The starting design is a nanobody modelled against the killer suppression protein HigA from Burkholderiales. Its CDR3 lies across the target's helices, while CDR1 and CDR2 meet an acidic loop.

Target sequence: MPIQLAFQDENLRKVCESTVSAKRKYGGLAGPSLHARLADLKAADSPSDLVDWGLAKFDQASDSQIIIFIDDEYHVRAAANHNPPPGTPGKLDWKQVTRVKILSIERANEN

Starting nanobody: EVQLVESGGGLVQPGGSLRLSCAASGFTFSSSFMSWVRQAPGKGLEWIGRINAYGVKAYNPSLESLVTISRDNSKNTLYLQMNSLRAEDTATYYCARTNLGTSLRSGFPFDYWGQGTTVTVSS

Backbone model:
Amino acid sequence: MPIQLAFQDENLRKVCESTVSAKRKYGGLAGPSLHARLADLKAADSPSDLVDWGLAKFDQASDSQIIIFIDDEYHVRAAANHNPPPGTPGKLDWKQVTRVKILSIERANEN
Amino acid sequence: EVQLVESGGGLVQPGGSLRLSCAASGFTFSSSFMSWVRQAPGKGLEWIGRINAYGVKAYNPSLESLVTISRDNSKNTLYLQMNSLRAEDTATYYCARTNLGTSLRSGFPFDYWGQGTTVTVSS
Repeated sequence: MPIQLAFQDENLRKVCESTVSAKRKYGGLAGPSLHARLADLKAADSPSDLVDWGLAKFDQASDSQIIIFIDDEYHVRAAANHNPPPGTPGKLDWKQVTRVKILSIERANEN
Repeated sequence: EVQLVESGGGLVQPGGSLRLSCAASGFTFSSSFMSWVRQAPGKGLEWIGRINAYGVKAYNPSLESLVTISRDNSKNTLYLQMNSLRAEDTATYYCARTNLGTSLRSGFPFDYWGQGTTVTVSS
């Protein structure tokens, strides 16, 4: 089943859906990688497929969020977008996630 | 011509350690993202880890405690250190150049592969 994407806001959608906008905002390397990762996510059976290939990781602080690697400077934060969440209470089953909301594009090295 | 040549494979006993090398040529190694990938007999490809141009490493969580990736840019060489080896670590190990601008459907995030070096973990 293809994964359906939603976006936190319209500016984020524009960057994620336009290679020109992504390149302008994040540079030439990050733009193509963003596009490739979102295509991978949409084509995956579940977000776990990206984790298996080192293209994403499950967030340690939130059991409903995933961090998608773009490059050394940026990553995408996203969340499972189900109501109710799949799995058991308090334990999301990522293998059943078919809807994902893109929350933000964040600088990976900023602390 | 891009070339990646793995070496250092062989027979090792369970619990043992092994260091694999990957000699790179035909491109600017010091500015490249590099990965290790393995394939056990009869199984699919498994990503082991990656190291970027600045030495920042990322690992498959299932293997993170067993492996260390490093690079020596002065020798154009990528390394994989493996410890506490088990029979299930028997596989062909590949060095690959990573291109994050490509998608999984178009051939994984790897644009060049070595021929592989075989590691057999057996009593």

All structures and binding outcomes here are computer predictions, based on a model's assessment of the interface rather than on measurements. Residues are numbered sequentially along each chain, not by an antibody scheme.

Target Trp53 is surrounded by binder Leu45, Trp47, Leu104, Phe108 and Phe110. The CDR3 backbone hydrogen-bonds to target Ser33, Arg37 and Asp40, and binder Phe33, Asn52 and Tyr54 gather around target Asp72. Every substitution is in the binder, and each mutant is made from and compared with the template, the best design so far.

What happens when Gly101 in CDR3 changes to Ala?

Result: The mutant is predicted to bind more tightly and becomes the template. Both residues only graze target Pro32, Ser33 and Ala36, so the contacts do not explain the gain. Alanine may steady the loop by restricting its backbone.

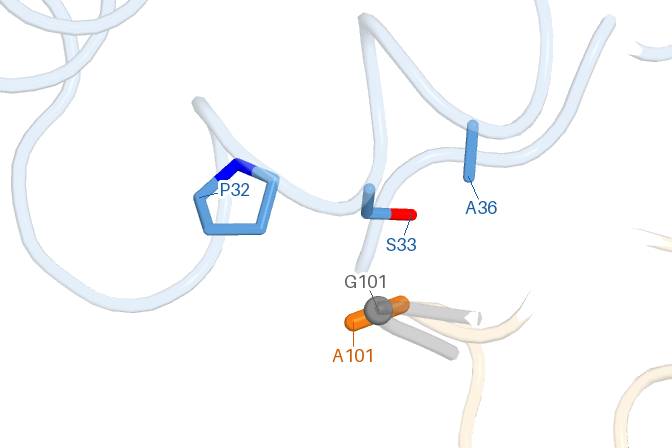
Gly101 to Ala, with the old side chain gray, the new one orange, and target Pro32, Ser33 and Ala36 blue. Throughout, dashed lines are the polar contacts of just the one model drawn; the text goes by what most predictions agree on, which may be fewer bonds.

How does Asn52 to Leu in CDR2 fare together with Leu104 to Asp in CDR3?

Result: By the model, binding is far less likely. Asn52 hydrogen-bonds to target Asp72, and Leu104 rests against target Asp40, Trp53 and Leu55. The mutant cannot be placed reliably, and either the lost polar group or the new charge could be responsible.

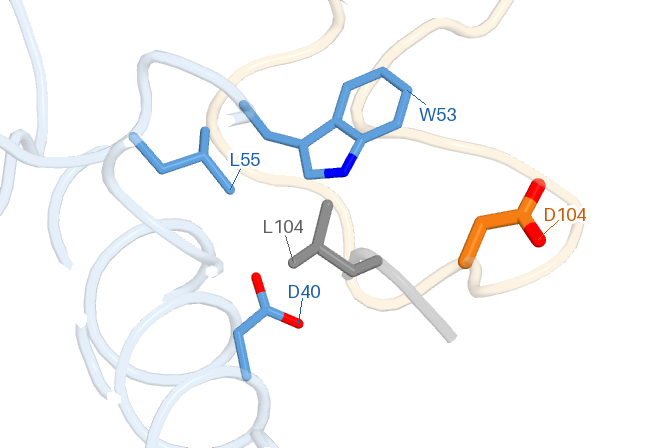
Leu104 to Asp, overlaid on the template's pose, with target Asp40, Trp53 and Leu55.

What follows from Leu100 to Val plus Ala101 to Val in CDR3?

Result: Predicted binding is much weaker, with no dependable pose. In the template, the Leu100 backbone hydrogen-bonds to target Ser33 and Arg37, while Ala101 makes only glancing contact. Adjacent valines, which branch close to the backbone, may distort this stretch, though their effects cannot be separated.

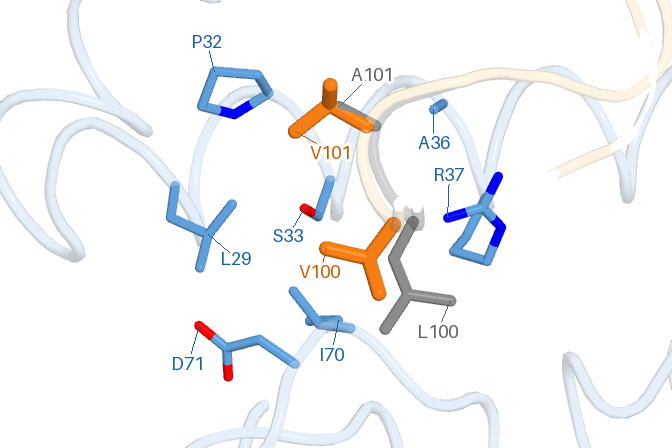
Leu100 to Val and Ala101 to Val, near target Pro32, Ser33, Ala36 and Arg37.

What does Phe108 to Lys do in CDR3?

Result: This mutant is predicted to bind far more weakly. Phe108 lies against target Trp53, whereas the lysine version finds no convincing position. A flexible, charged side chain is probably a poor replacement for a ring in this aromatic cluster.

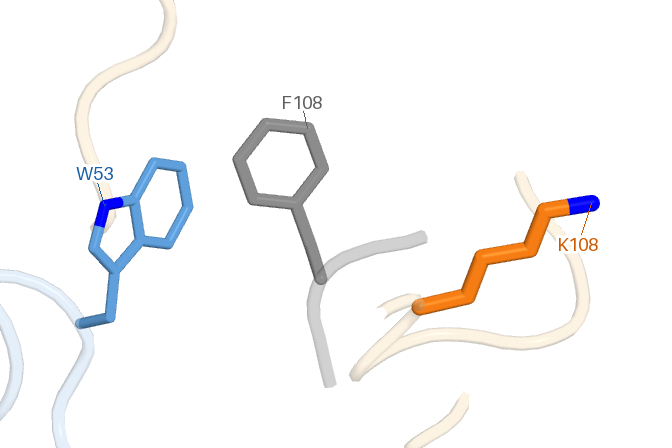
Phe108 to Lys, superimposed on the template's pose, beside target Trp53.

How does Leu104 to Asp behave alone?

Result: The model finds binding much less likely and settles on no clear pose. Aspartate would put a negative charge beside target Asp40 and give up leucine's nonpolar contact with Trp53 and Leu55. This substitution suffices for a large loss, leaving the effect of Asn52 to Leu unknown.

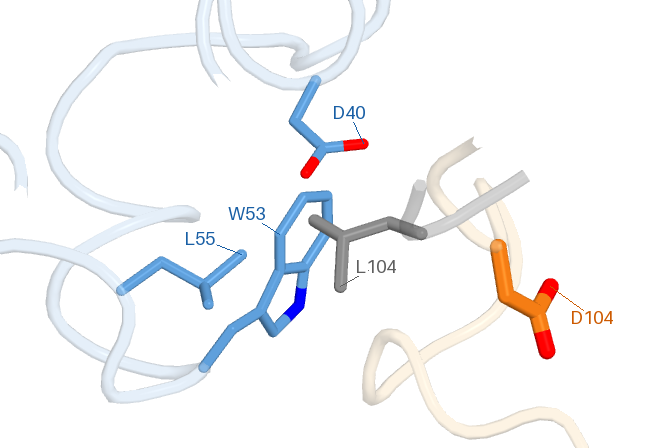
Leu104 to Asp among target Asp40, Trp53 and Leu55.

What comes of Val56 to Tyr in CDR2 with Arg105 to Leu in CDR3?

Result: Predicted binding is essentially unchanged, and the template stays. Val56 brushes target Glu110, while Tyr56 finds no lasting partner. Leu105 sits against target Ala43 as arginine does, suggesting that this contact needs no positive charge.

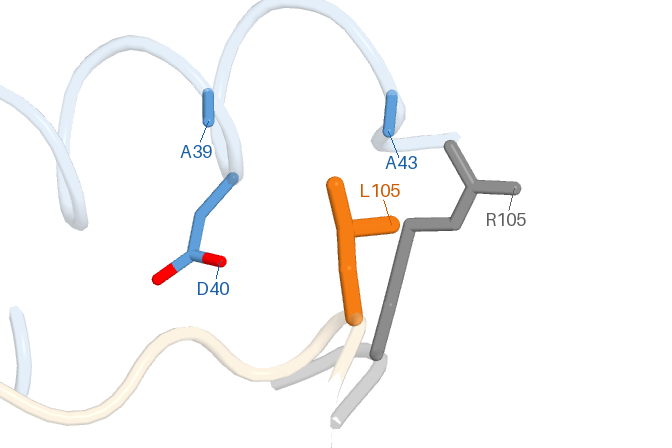
Arg105 to Leu beside target Ala39, Asp40 and Ala43.

What is the effect of Phe33 to Trp in CDR1?

Result: Tighter binding is predicted, and Trp33 joins Ala101 in the template. Phenylalanine contacts target Asp72; tryptophan extends across Asp71, Asp72 and Asn111 and hydrogen-bonds to Asp72. A larger ring carrying an NH donor plausibly suits this acidic patch.

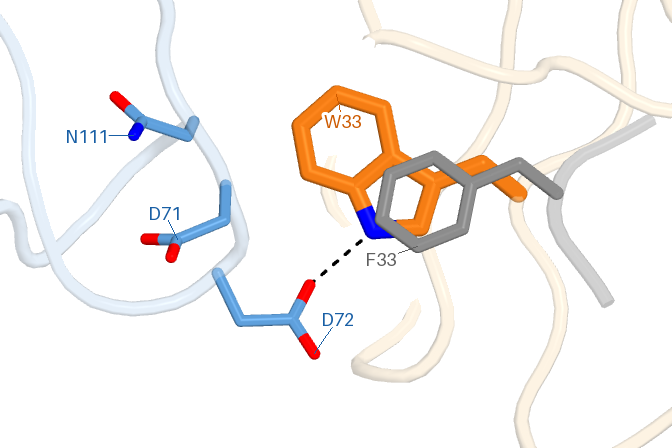
Phe33 to Trp with target Asp71, Asp72 and Asn111.

What if Asn52 in CDR2 changes to Asp?

Result: The mutant is less likely to bind, by the model. In this template Asn52 only skims target Asp72 and Asn111. Aspartate brings a like charge close to Asp72, so repulsion is the probable cause. Binder Arg50 also loses contact with target Phe69.

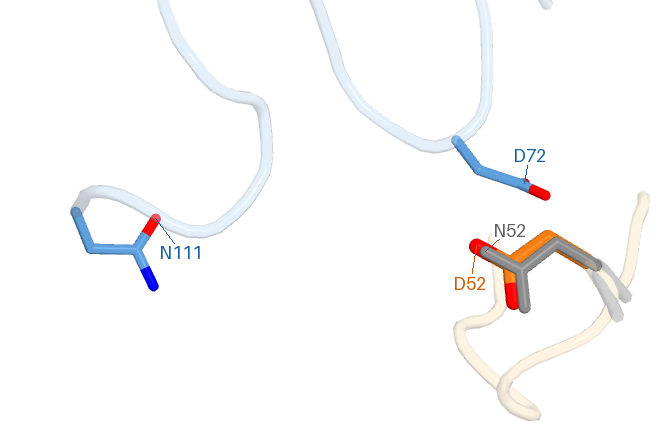
Asn52 to Asp near target Asp72 and Asn111.

How does CDR3 respond to Leu104 to Pro?

Result: Binding is predicted to weaken greatly. Proline keeps the backbone hydrogen bond to target Asp40 and the contacts with Asp40 and Leu55, but misses Trp53. Binder Ser103 trades contact with target Ala36 for a hydrogen bond to Asp40. The short, rigid ring probably fills leucine's space poorly and shifts the loop.

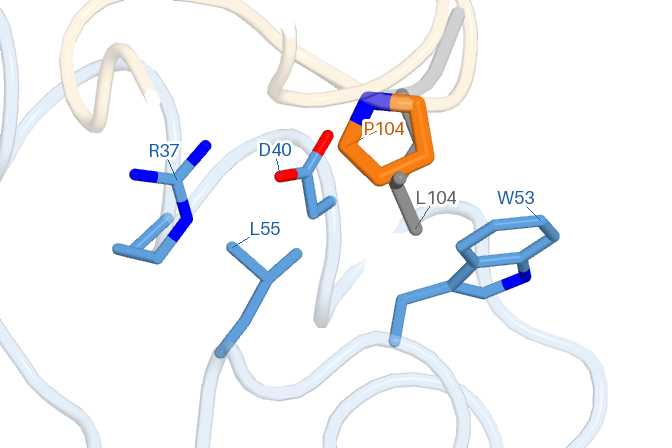
Leu104 to Pro among target Arg37, Asp40, Trp53 and Leu55.

What about Val56 to Lys combined with Leu104 to Tyr?

Result: This pair is far less likely to bind, according to the model. Lys56 touches target Glu110, as Val56 now does. Tyr104 retains leucine's contacts with target Asp40 and Leu55 but not Trp53, and binder Ser103 again gains a hydrogen bond to Asp40. The resemblance to proline suggests a misfit at 104, although lysine may contribute.

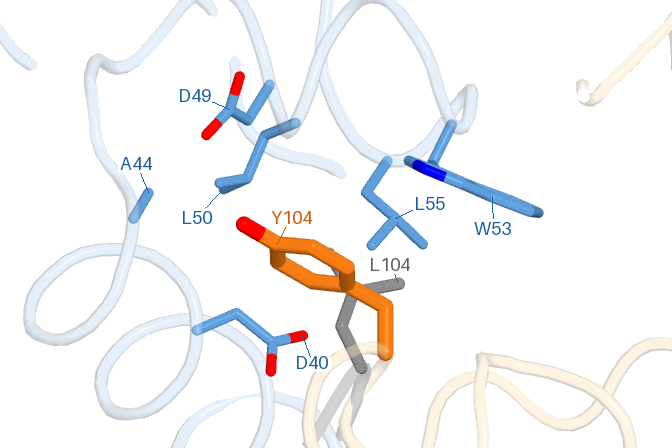
Leu104 to Tyr, with target residues including Asp40, Trp53 and Leu55.

How do Arg50 to Tyr in CDR2 and Phe110 to Met in CDR3 fare together?

Result: The prediction is much weaker binding, without a trustworthy pose. Arg50 hydrogen-bonds to the backbone of target Gly54 and Asn111 and leans on Phe69, while Phe110 meets target Trp53. Disturbing either site could explain the loss.

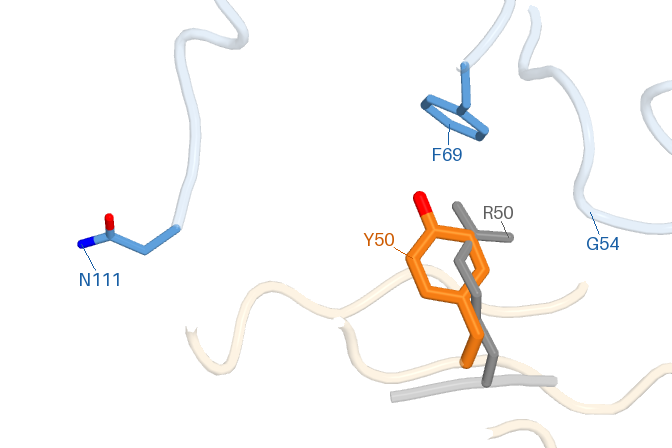
Arg50 to Tyr near target Gly54, Phe69 and Asn111.

What does Thr102 to Asp do in CDR3?

Result: The mutant is predicted to bind more weakly. Its backbone hydrogen bond to target Arg37 survives, so the local contacts offer no explanation. Farther away, binder Trp33 gains contact with target Phe69, but binder Leu45 leaves target Trp53 and binder Arg50 loses its bond to target Gly54, hinting at a shifted fit.

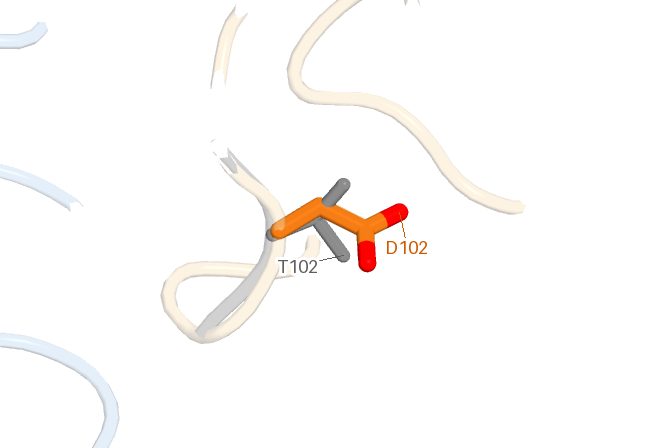
Thr102 to Asp, with no target residue near enough to draw.

What happens with Pro109 to Met, also in CDR3?

Result: Binding becomes less likely in the model. Methionine still touches target Leu55, but binder Trp33 loses its hydrogen bond to target Asp72, and binder Arg50 and Leu104 stop packing against target Phe69 and Asp40, respectively. Proline's rigidity may help position the wider interface.

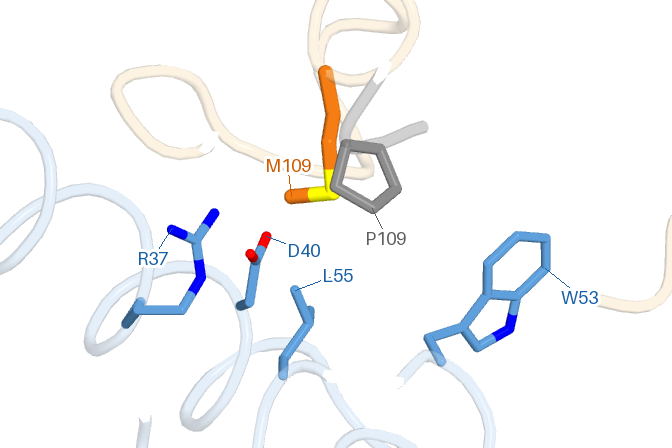
Pro109 to Met with target Arg37, Asp40, Trp53 and Leu55.

What follows from Val56 to Tyr together with Ala101 to Tyr?

Result: The mutant is predicted to bind more tightly, and both tyrosines enter the template. Tyr56 keeps valine's contact with target Glu110 and adds Asn109. Tyr101 lies against target Leu29 and Ser33, where alanine meets Pro32. Binder Asn52 gains hydrogen bonds to target Asp72 and the Asn111 backbone, and binder Trp33 reaches target Phe69. In exchange, binder Arg50 loses its bond to target Gly54, and binder Ser103 leaves target Ala36. The larger rings probably cover more surface, but neither can be credited alone.

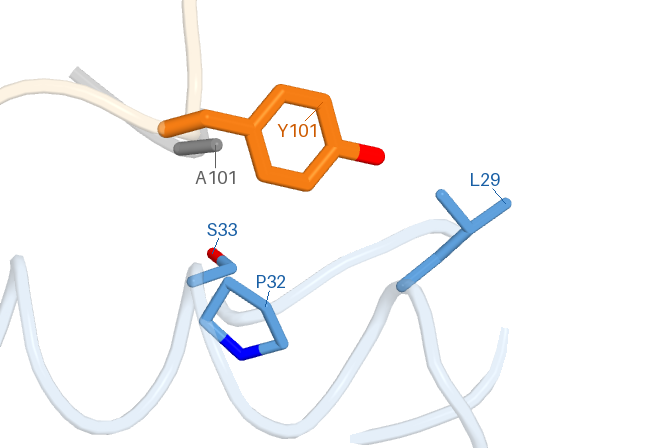
Ala101 to Tyr beside target Leu29, Pro32 and Ser33.

How does Tyr56 to Asp plus Tyr101 to His compare?

Result: Predicted binding falls sharply. Asp56 holds neither target Asn109 nor Glu110, and His101 keeps target Leu29 but loses Ser33. Binder Trp33, Arg50 and Asn52 all lose their links to target Asn111. Repulsion from Glu110 may displace the target's tail, though histidine's share is unresolved.

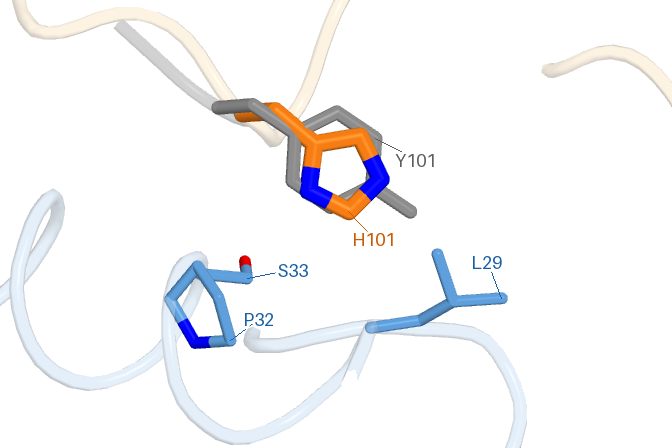
Tyr101 to His beside target Leu29, Pro32 and Ser33.

What does Arg50 to Tyr do by itself?

Result: By the model, the mutant is much less likely to bind. Tyrosine contacts target Gly54 and Phe69 but lacks arginine's hydrogen bond to the Asn111 backbone. Binder Trp33 also loses target Asn111, and binder Asn52 loses its bonds to Asp72 and Asn111. Arginine's long, positive side chain appears to organize this polar network.

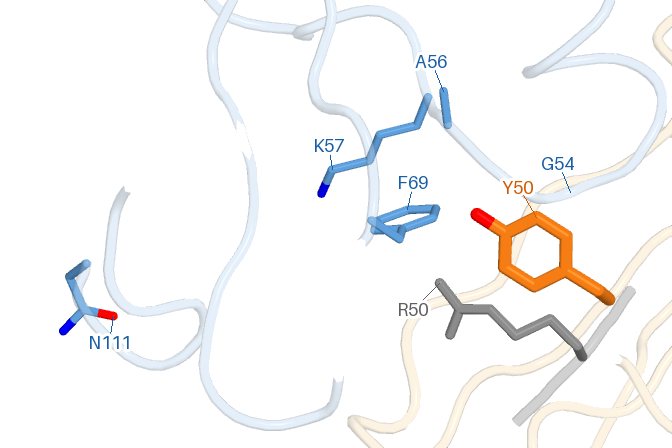
Arg50 to Tyr, with target residues including Gly54, Phe69 and Asn111.

What if Asn52 changes to Tyr?

Result: Far weaker binding is predicted, and the mutant's placement is uncertain. Asn52 hydrogen-bonds to target Asp72 and the Asn111 backbone; a bulky ring probably cannot fit where that small amide does.

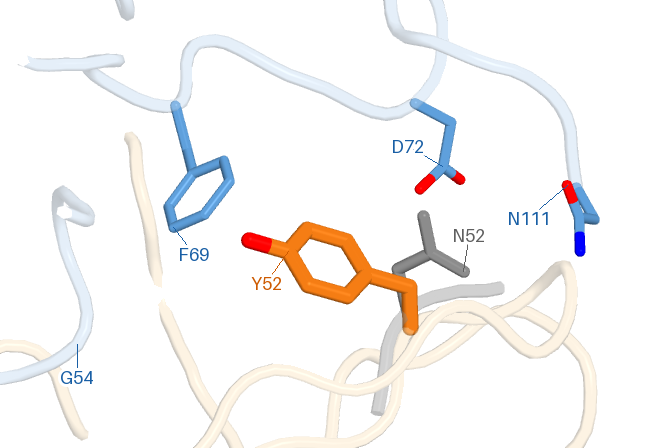
Asn52 to Tyr near target Gly54, Phe69, Asp72 and Asn111.

The best design of the series carries Phe33 to Trp, Val56 to Tyr and Gly101 to Tyr, and is predicted to bind far more tightly than the start, with a confidently modelled interface.

Final nanobody: EVQLVESGGGLVQPGGSLRLSCAASGFTFSSSWMSWVRQAPGKGLEWIGRINAYGYKAYNPSLESLVTISRDNSKNTLYLQMNSLRAEDTATYYCARTNLYTSLRSGFPFDYWGQGTTVTVSS

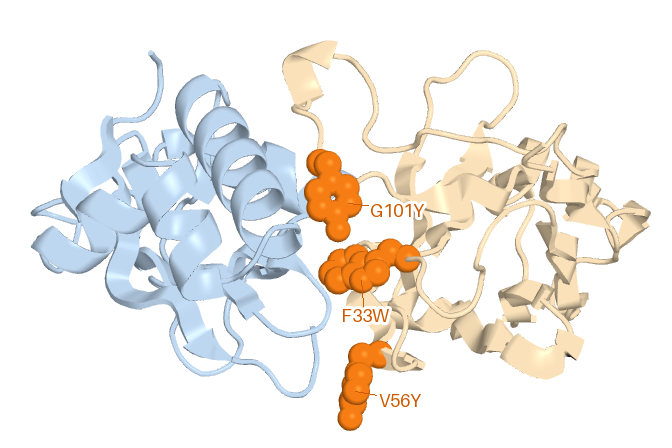
The final complex, with the target pale blue, the binder pale orange and side chains that differ from the start as orange spheres.

The predictions favor a binder that covers target Trp53 and Leu55 with nonpolar side chains, here Trp47, Leu104, Phe108, Pro109 and Phe110, while its CDR3 backbone hydrogen-bonds to target Ser33, Arg37 and Asp40. Around target Asp72 and Asn111, they favor hydrogen-bond donors of particular shapes: broad Trp33, long Arg50 and small, neutral Asn52. Binder positions 56 and 101 have room for tyrosines, favored as a pair, and 105 appears to tolerate leucine.

The predictions argue against aspartate at binder positions 52, 102 and 104, lysine at 108, tyrosine at 50 or 52, proline at 104 and methionine at 109. Tyr104, Asp56 and valines at 100 and 101 also merit caution, though the evidence against them comes only from paired substitutions.